# Mutating a minibinder against CusF

The target is the Cu and Ag efflux protein CusF, from Gammaproteobacteria.

Target sequence: MVKTSSLAAWGLGLWLAAGTVWAGDAGQALSEGEIRRIDADSQRITLRHGPIENLGMAPMTMRFTLVDGASLEGLAVGDLVRFRAEQRDGAYVVSELQRAD

Starting minibinder: GPLTEADVNRIFRGGDPSEPDFAAGLLARYGPQDPELARILRRYRRLFRREGANPRAILRLYQELIRYARRKRAQ

Here is the predicted structure of the unmutated complex.
């Protein structure tokens, strides 16, 4: 299993790594996705994401605005991330964002 | 054949719905084959032009196309 860099090399592990559910800050599991674009000037991120259960959102590619100090530091296009998405004041935002693995 | 639910899911996950011309591209590809679908896509092309391809507009379009696809499967 040699392939260090391939996101596809984690195919089996990417299917919901054993359904790990973290008791996060709001007691809800984080969502998972892949960064497709970073717009640092506007603090927005485009994620090709799996299900977002707390929003009832199906897997898709979507742009979110970062809030609450969620940071792009150390993140790059192609990275797998865990994140918390929320609906606030009619907008869709990401309040927690961290590289997966 | 008509746009299926699987097609909608593939398009929204594999494409970039945030691109300004996303709805226009769908209209060009799928609209000539189905007047109902063309009407839906023209409405969202106007919405995207007016408000941008913001997440709320993207989700509305997604839901509308899923409802369309489900109706066509059931007929």
């Amino acid at each position: 299993m040699v392939k260090t860099s391939s996101l596809a090399a984690w195919g089996l592990g990417l299917w919901l790594a054993a359904g790990t559910v973290w008791a996060g800050d709001a007691g809800q599991a984080l969502s998972e996705g892949e960064i497709r674009r970073i717009d640092a000037d506007s603090q927005r991120i485009t994620l090709r994401h799996g299900p977002i259960e707390n929003l009832g959102m199906a897997p898709m590619t979507m742009r979110f605005t970062l809030v609450d100090g969620a940071s792009l530091e150390g993140l790059a296009v192609g990275d797998l991330v865990r994140f918390r998405a929320e609906q606030r004041d009619g907008a869709y935002v990401v309040s927690e964002l961290q590289r997966a693995d | 054949g008509p746009l299926t639910e699987a097609d909608v899911n593939r398009i929204f996950r594999g494409g970039d719905p945030s691109e300004p011309d996303f709805a226009a591209g769908l209209l060009a590809r799928y609209g000539p084959q189905d007047p109902e679908l063309a009407r839906i896509l023209r409405r969202y092309r106007r919405l995207f032009r007016r408000e941008g391809a913001n997440p709320r507009a993207i989700l509305r379009l997604y839901q509308e196309l899923i409802r369309y696809a489900r109706r066509k499967r059931a007929q």

Every structure and binding outcome here comes from computation, with no experimental measurement behind it.

## Round 1: Gly14Asp

Does the Gly14Asp variant gain or lose affinity for the target?

It is predicted to gain affinity, and becomes the current lead. Gly14, in the binder's first helix, makes no lasting contact, whereas aspartate forms a salt bridge with the target's Arg48. The backbone of the binder's Arg13 also gains a hydrogen bond to Arg48. Pairing that positive charge with an acid probably explains the improvement.

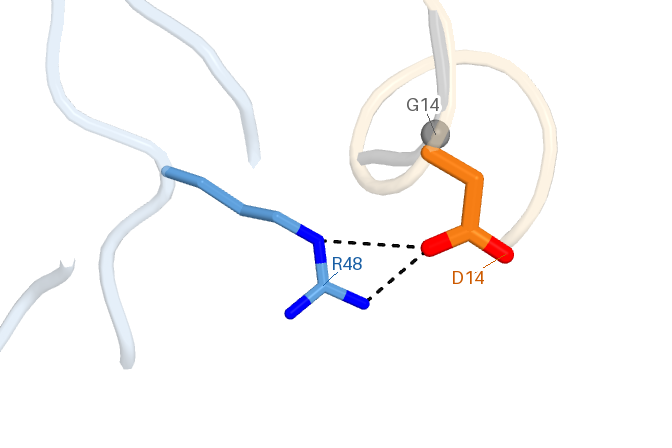
Gly14Asp beside Arg48, with the old residue in gray, the new side chain in orange and the target in blue. The close-ups each come from a single predicted structure, whose polar contacts are dashed; a bond that most other predictions lack is treated as absent in the text.

## Round 2: Pro55Ala/Leu59Gln

Would Pro55Ala/Leu59Gln disrupt binding?

Yes, predicted binding suffers, so the lead stays. Both positions lie in the binder's fourth helix. Alanine keeps proline's contacts with the target's Met62 and Tyr92, but glutamine loses leucine's contact with Tyr92 and only grazes Gly56, Met57 and Met60. New contacts from the binder's Phe12 and Ser18 do not compensate. A polar amide may suit this greasy patch poorly, though the pair cannot settle which mutation is responsible.

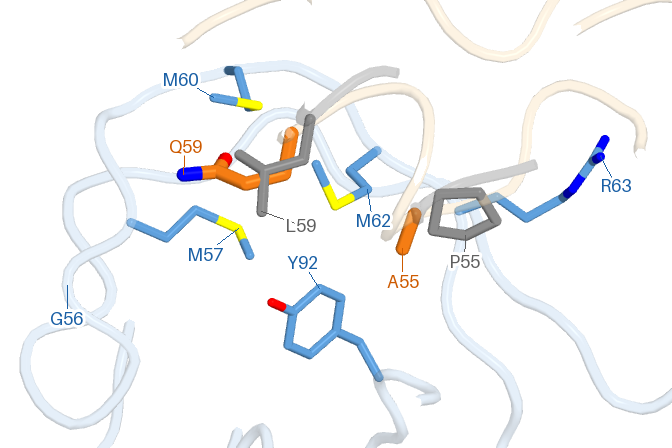
Pro55Ala/Leu59Gln with the target's Met57, Met60, Met62 and Tyr92.

## Round 3: Arg13Ala

Would Arg13Ala tighten or loosen the grip on the target?

Loosen it, the model says, and the mutation is dropped. The binder's Arg13 brings its positive charge close to the target's Arg48, but also rests against Arg48, Pro59 and Met60. Alanine keeps the backbone hydrogen bonds to Arg48 and Thr61 and gives up that packing. The lost surface apparently matters more than relief from the like charge.

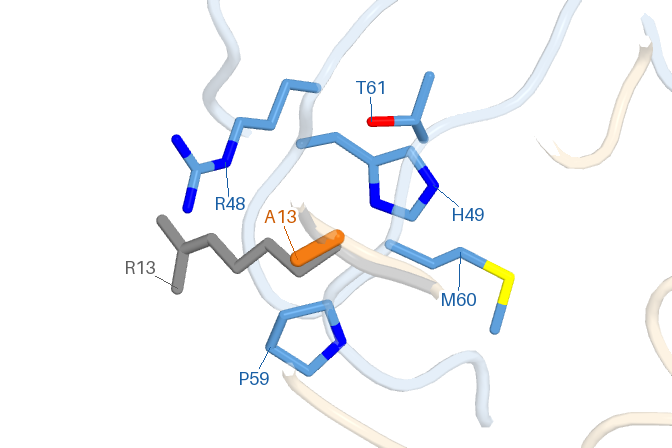
Arg13Ala with the target's Arg48, Pro59, Met60 and Thr61.

## Round 4: Ser18Trp/Tyr62Leu

What does Ser18Trp/Tyr62Leu do to affinity?

It sharply reduces predicted affinity, and is set aside. In the lead, the binder's loop residue Ser18 brushes the target's Arg37 and Arg63, while Tyr62, in the fourth helix, lies against the target's Ala58 and Met60. The variant cannot be placed reliably on the target. Tryptophan may crowd the loop, or leucine may cover less than the aromatic ring does.

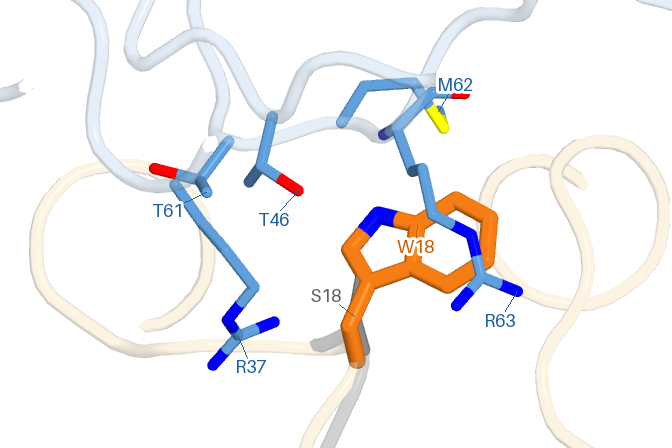
Ser18Trp laid onto the earlier pose, near the target's Arg37, Thr61 and Arg63.

## Round 5: Phe12Ile/Arg13Met

Up, down or flat: binding after Phe12Ile/Arg13Met?

Far down in the prediction, so the lead is unchanged. The binder's Phe12 makes a backbone-to-backbone hydrogen bond with the target's Thr61, and Arg13 covers the target's Arg48, Pro59 and Met60. With both replaced, no dependable binding arrangement emerges. Isoleucine branches close to the backbone and might disturb the local geometry, but its effect cannot be separated from methionine's.

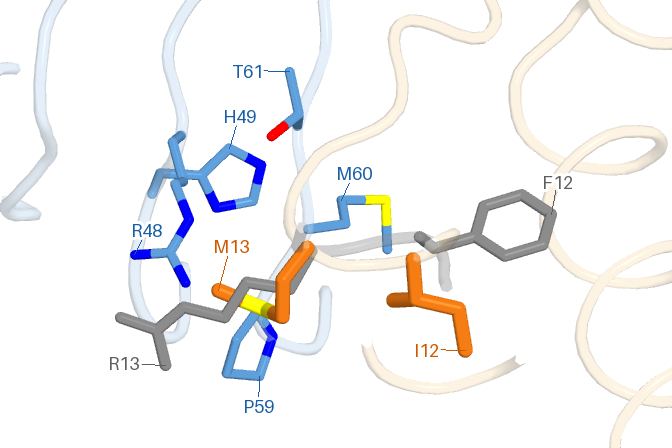
Phe12Ile/Arg13Met with the target's Arg48, Pro59, Met60 and Thr61.

## Round 6: Glu19Asp

Is affinity gained or lost with Glu19Asp?

Neither: computed affinity is about the same, and the lead keeps glutamate. Glu19, in the binder's loop, forms a salt bridge with the target's Arg37. The shorter aspartate retains the charge but makes no persistent contact, which suggests that the bridge itself contributes little.

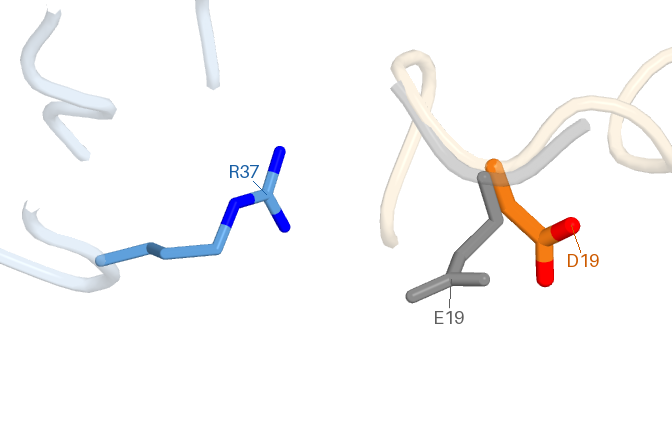
Glu19Asp and the target's Arg37.

## Round 7: Glu19Gln/Pro55Leu

Does Glu19Gln/Pro55Leu interfere with binding?

Yes, modelled binding is badly disrupted, and neither mutation is kept. Glutamine removes the charge that pairs with the target's Arg37, while leucine adds bulk where the binder's Pro55 meets the target's Met62 and Tyr92. The model finds no convincing fit, and either change could be the cause.

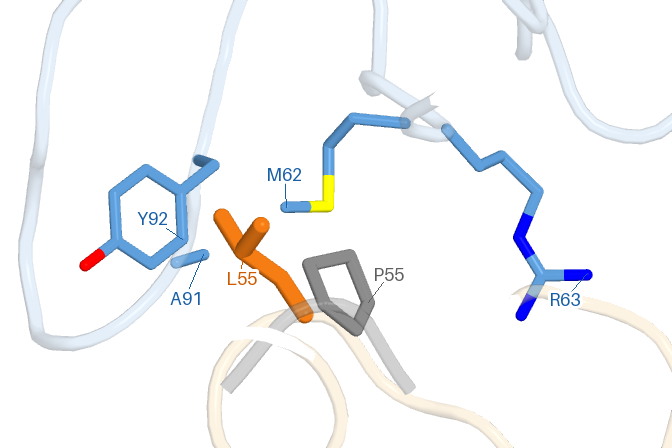
Pro55Leu laid onto the earlier pose, near the target's Met62, Arg63 and Tyr92.

## Round 8: Ile58Met/Tyr62Ile

Is the grip tighter or looser with Ile58Met/Tyr62Ile?

Much looser, by prediction, so the lead stands. In the binder's fourth helix, Ile58 sits against the target's Met62, and Tyr62 against the target's Ala58 and Met60. The variant has no trustworthy placement even though both replacements are hydrophobic, so shape may matter here. Both variants lacking Tyr62 fare very poorly, but each carries a second mutation.

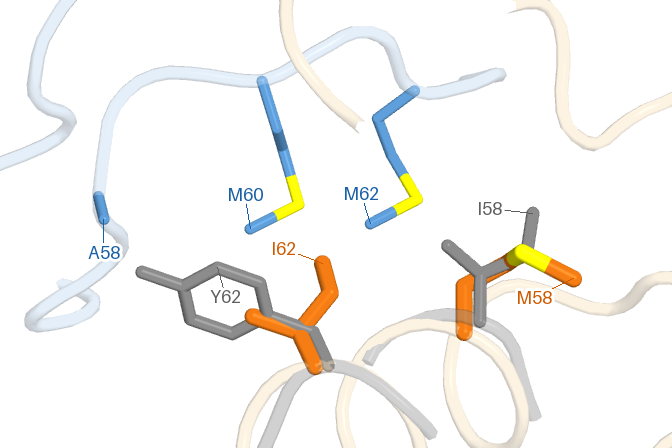
Ile58Met/Tyr62Ile laid onto the earlier pose, with the target's Ala58, Met60 and Met62.

## Round 9: Glu19Tyr

How does Glu19Tyr affect affinity?

It greatly reduces expected affinity, and is discarded. A large neutral ring replaces the acid facing the target's Arg37, and the model can no longer position the binder with confidence. Since aspartate loses the salt bridge harmlessly, that contact alone cannot explain the drop. The loop may need a negative charge here, or may not tolerate the bulk.

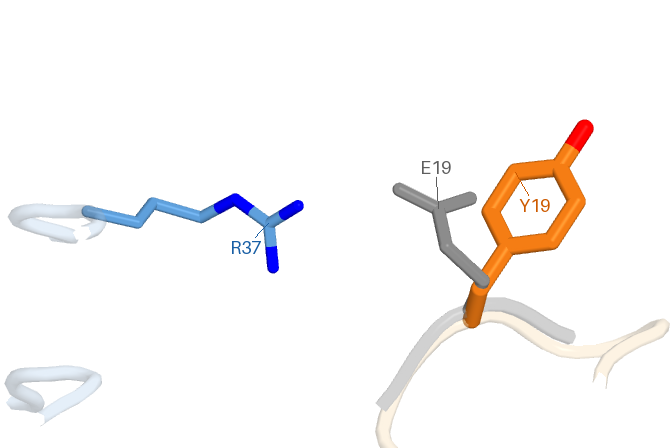
Glu19Tyr laid onto the earlier pose, beside the target's Arg37.

## Round 10: Ala53Ile

Does binding go up, go down or stay flat after Ala53Ile?

Down, as computed, and the lead keeps alanine. Ala53, in the loop before the binder's fourth helix, only skims the target's Arg63, and isoleucine makes no regular contact at all. The binder's Gly15 gains a backbone hydrogen bond to the target's Thr61. These contacts do not explain the decline.

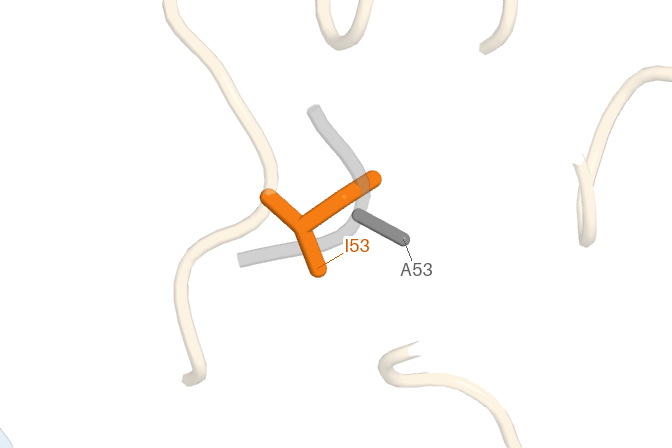
Ala53Ile, with no target residue near enough to be drawn.

## Round 11: Arg13Leu/Asp16Asn

Does the Arg13Leu/Asp16Asn variant gain or lose affinity?

It gains predicted affinity and takes over as the current lead. Leucine preserves the packing against the target's Arg48, Pro59 and Met60 and the backbone hydrogen bond to Thr61, though not the one to Arg48. In the binder's loop, Asn16 gives up aspartate's salt bridge with the target's Arg37, while Ser18 gains a hydrogen bond to the backbone of the target's Arg63. Covering the same surface without a repelling charge plausibly helps, but neither mutation is tested alone.

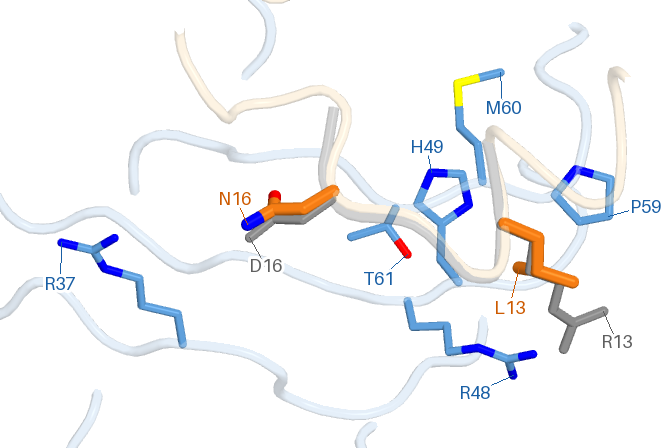
Arg13Leu/Asp16Asn with the target's Arg37, Arg48, Pro59, Met60 and Thr61.

## Round 12: Leu13Asp/Leu59Arg

Would Leu13Asp/Leu59Arg disturb binding?

Yes, severely in the model, and the pair is rejected. The binder's Leu13 covers the target's Arg48, Pro59 and Met60, and its Leu59 nestles among the target's Met57, Met60, Met62 and Tyr92. With both leucines swapped for charged residues, no credible complex forms. Aspartate may be too short to supply the packing, and arginine's charge is probably costly among methionines.

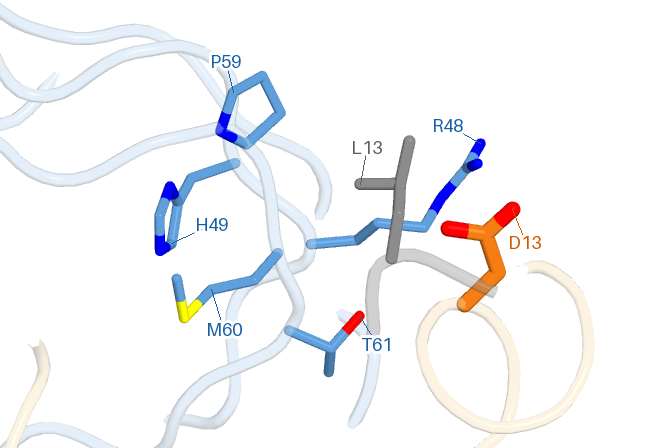
Leu13Asp with the target's Arg48, Pro59, Met60 and Thr61.

## Round 13: Leu59Gln

Would Leu59Gln alone tighten or loosen the grip?

Loosen it, according to the prediction, so leucine stays. Glutamine hydrogen-bonds to the backbone of the target's Gly56 and still touches Met57, but loses the packing against Met60, Met62 and Tyr92. A polar bond seems a poor trade for that hydrophobic contact, in keeping with round 2.

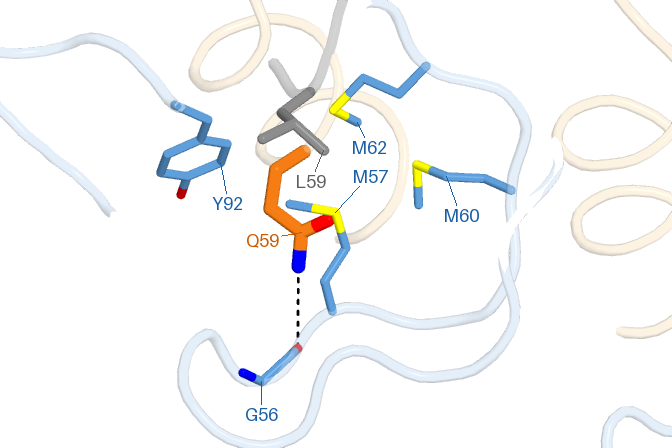
Leu59Gln with the target's Gly56, Met57, Met60, Met62 and Tyr92.

## Round 14: Asp14Glu/Ser18Leu

What happens to affinity with Asp14Glu/Ser18Leu?

Computed affinity falls steeply, and the lead is retained. The binder's Asp14 pairs with the target's Arg48, and Ser18 hydrogen-bonds to the backbone of the target's Arg63. Glutamate keeps the charge at a longer reach, while leucine adds bulk and removes the hydroxyl. The variant's placement is too uncertain to interpret. Crowding at position 18 would fit round 4 as well, but remains unproven.

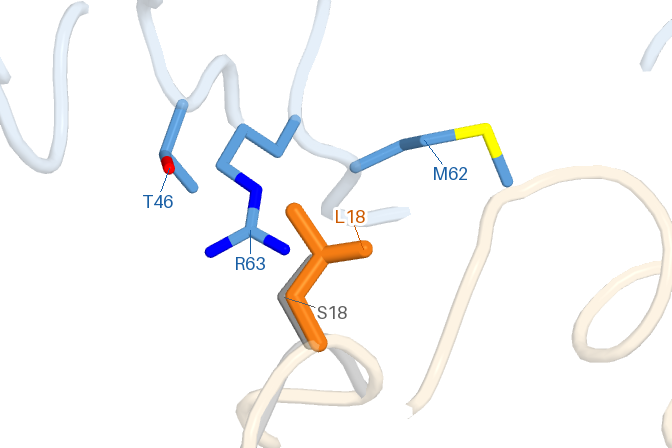
Ser18Leu laid onto the earlier pose, near the target's Thr46, Met62 and Arg63.

## Round 15: Gly15Glu/Pro17Thr

Up, down or flat: binding after Gly15Glu/Pro17Thr?

Up, by prediction, making this the current lead. Both mutations are in the binder's loop. Position 15 only brushes the target's Thr61 before and after. Pro17 simply leans on Thr61, whereas threonine hydrogen-bonds to that residue's backbone through both its own backbone and its side chain. Proline lacks a backbone NH and a hydroxyl, so threonine is a plausible source of the gain, although it is not tested alone.

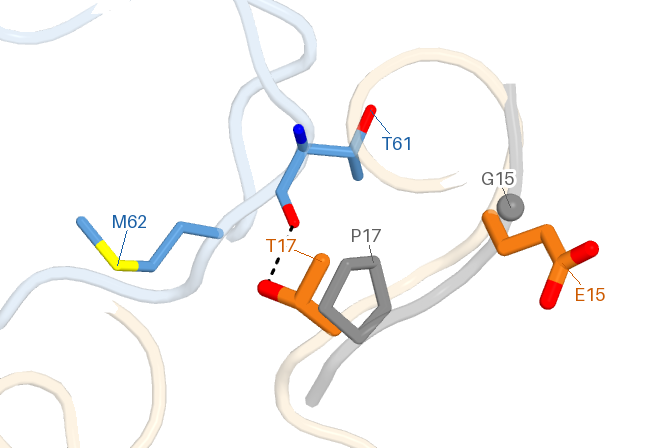
Gly15Glu/Pro17Thr with the target's Thr61 and Met62.

## Round 16: Phe12Thr

Is affinity won or lost with Phe12Thr?

Much of the predicted affinity is lost, so Phe12 remains. In the lead, this binder residue rests on the target's Met60 and bonds backbone to backbone with Thr61. With threonine, the model settles on no reliable arrangement. Threonine could in principle make the same backbone bond, so the ring probably matters, for covering Met60 or for supporting the binder's own fold.

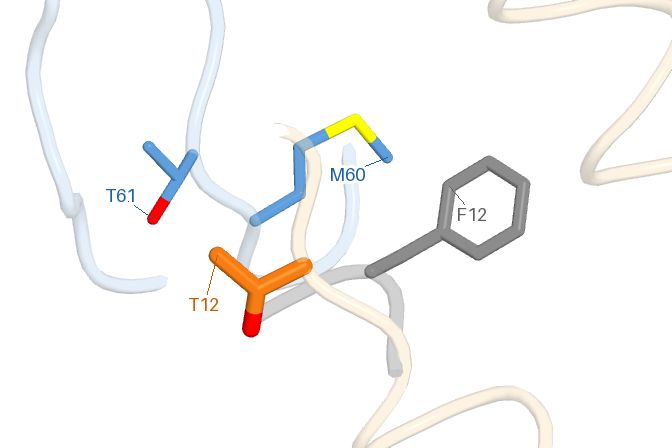
Phe12Thr laid onto the earlier pose, with the target's Met60 and Thr61.

## Round 17: Leu13Glu

Would Leu13Glu disrupt binding?

No, modelled binding looks undisturbed, and the lead keeps leucine. Glutamate loses contact with the target's Met60, but still lies against Arg48 and Pro59 and keeps the backbone bond to Thr61. It adds a salt bridge and a backbone hydrogen bond to Arg48. The polar gains appear to balance the lost packing.

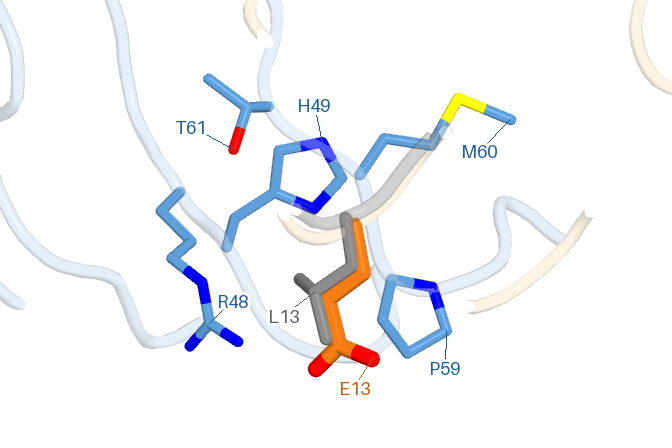
Leu13Glu with the target's Arg48, Pro59, Met60 and Thr61.

## Round 18: Glu15Gln

Does Glu15Gln tighten or loosen the grip?

Likely neither, the model suggests, and Glu15 stays. Both side chains make only glancing contact with the target's Thr61. The charge at this binder position thus seems unimportant, which points tentatively to Thr17 for the gain in round 15.

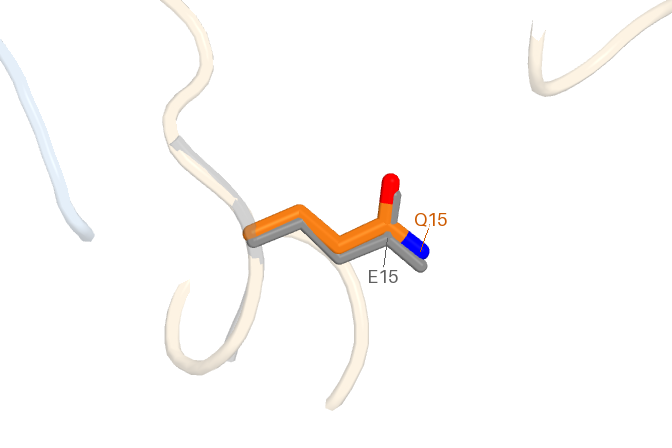
Glu15Gln, with no target residue close enough to be drawn.

## Round 19: Leu13Ala/Ser18Ala

What does Leu13Ala/Ser18Ala do to affinity?

It reduces predicted affinity, and is not adopted. The binder's Ala13 retains contact with the target's Pro59 and the backbone bond to Thr61, but no longer reaches Arg48 or Met60. Ala18 still touches the target's Arg63 but loses the hydrogen bond to its backbone. Both losses may count, and round 3 suggests that alanine at position 13 is costly by itself.

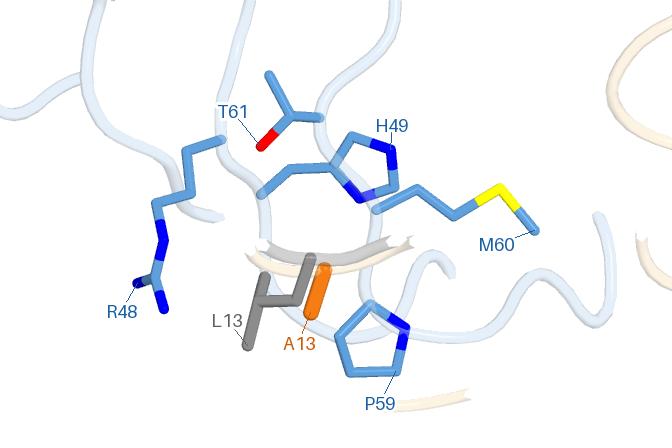
Leu13Ala with the target's Arg48, Pro59, Met60 and Thr61.

## The final design

The best design overall is the lead from round 15, carrying Arg13Leu/Gly14Asp/Gly15Glu/Asp16Asn/Pro17Thr. It is predicted to bind far better than the starting design, with a confidently modelled interface.

Final sequence: GPLTEADVNRIFLDENTSEPDFAAGLLARYGPQDPELARILRRYRRLFRREGANPRAILRLYQELIRYARRKRAQ

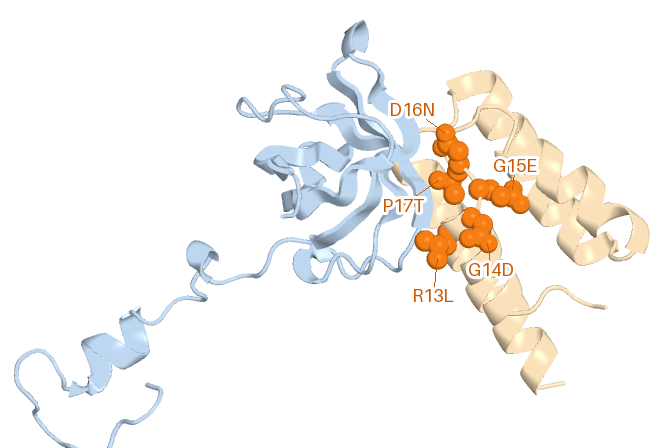
The final complex, with the target in pale blue, the binder in pale orange and the side chains that differ from the start as orange spheres.

## What does CusF want from a binder?

The predictions favor hydrophobic cover for the target's Met57, Met60, Met62 and Tyr92. The binder's Phe12 and Leu59 have the clearest support, since a polar replacement at either position hurts by itself. Pro55, Ile58 and Tyr62 complete that surface, though they are only ever changed in pairs.

Near the target's Arg48, the predictions favor aspartate at binder position 14 and a side chain long enough to pack at position 13, where leucine and glutamate do about equally well. Along the target's Thr61 and Arg63, they favor hydrogen bonds to the backbone, supplied by the backbone of the binder's Phe12 and by the small hydroxyl-bearing Thr17 and Ser18. Either acid serves at position 19, near the target's Arg37, and position 15 accepts glutamate or glutamine.

The modelled results argue against alanine at binder position 13, tyrosine at 19, isoleucine at 53 and polar side chains at 12 or 59. With less certainty, they also discourage bulk at 18 or 55 and removing the ring at 62.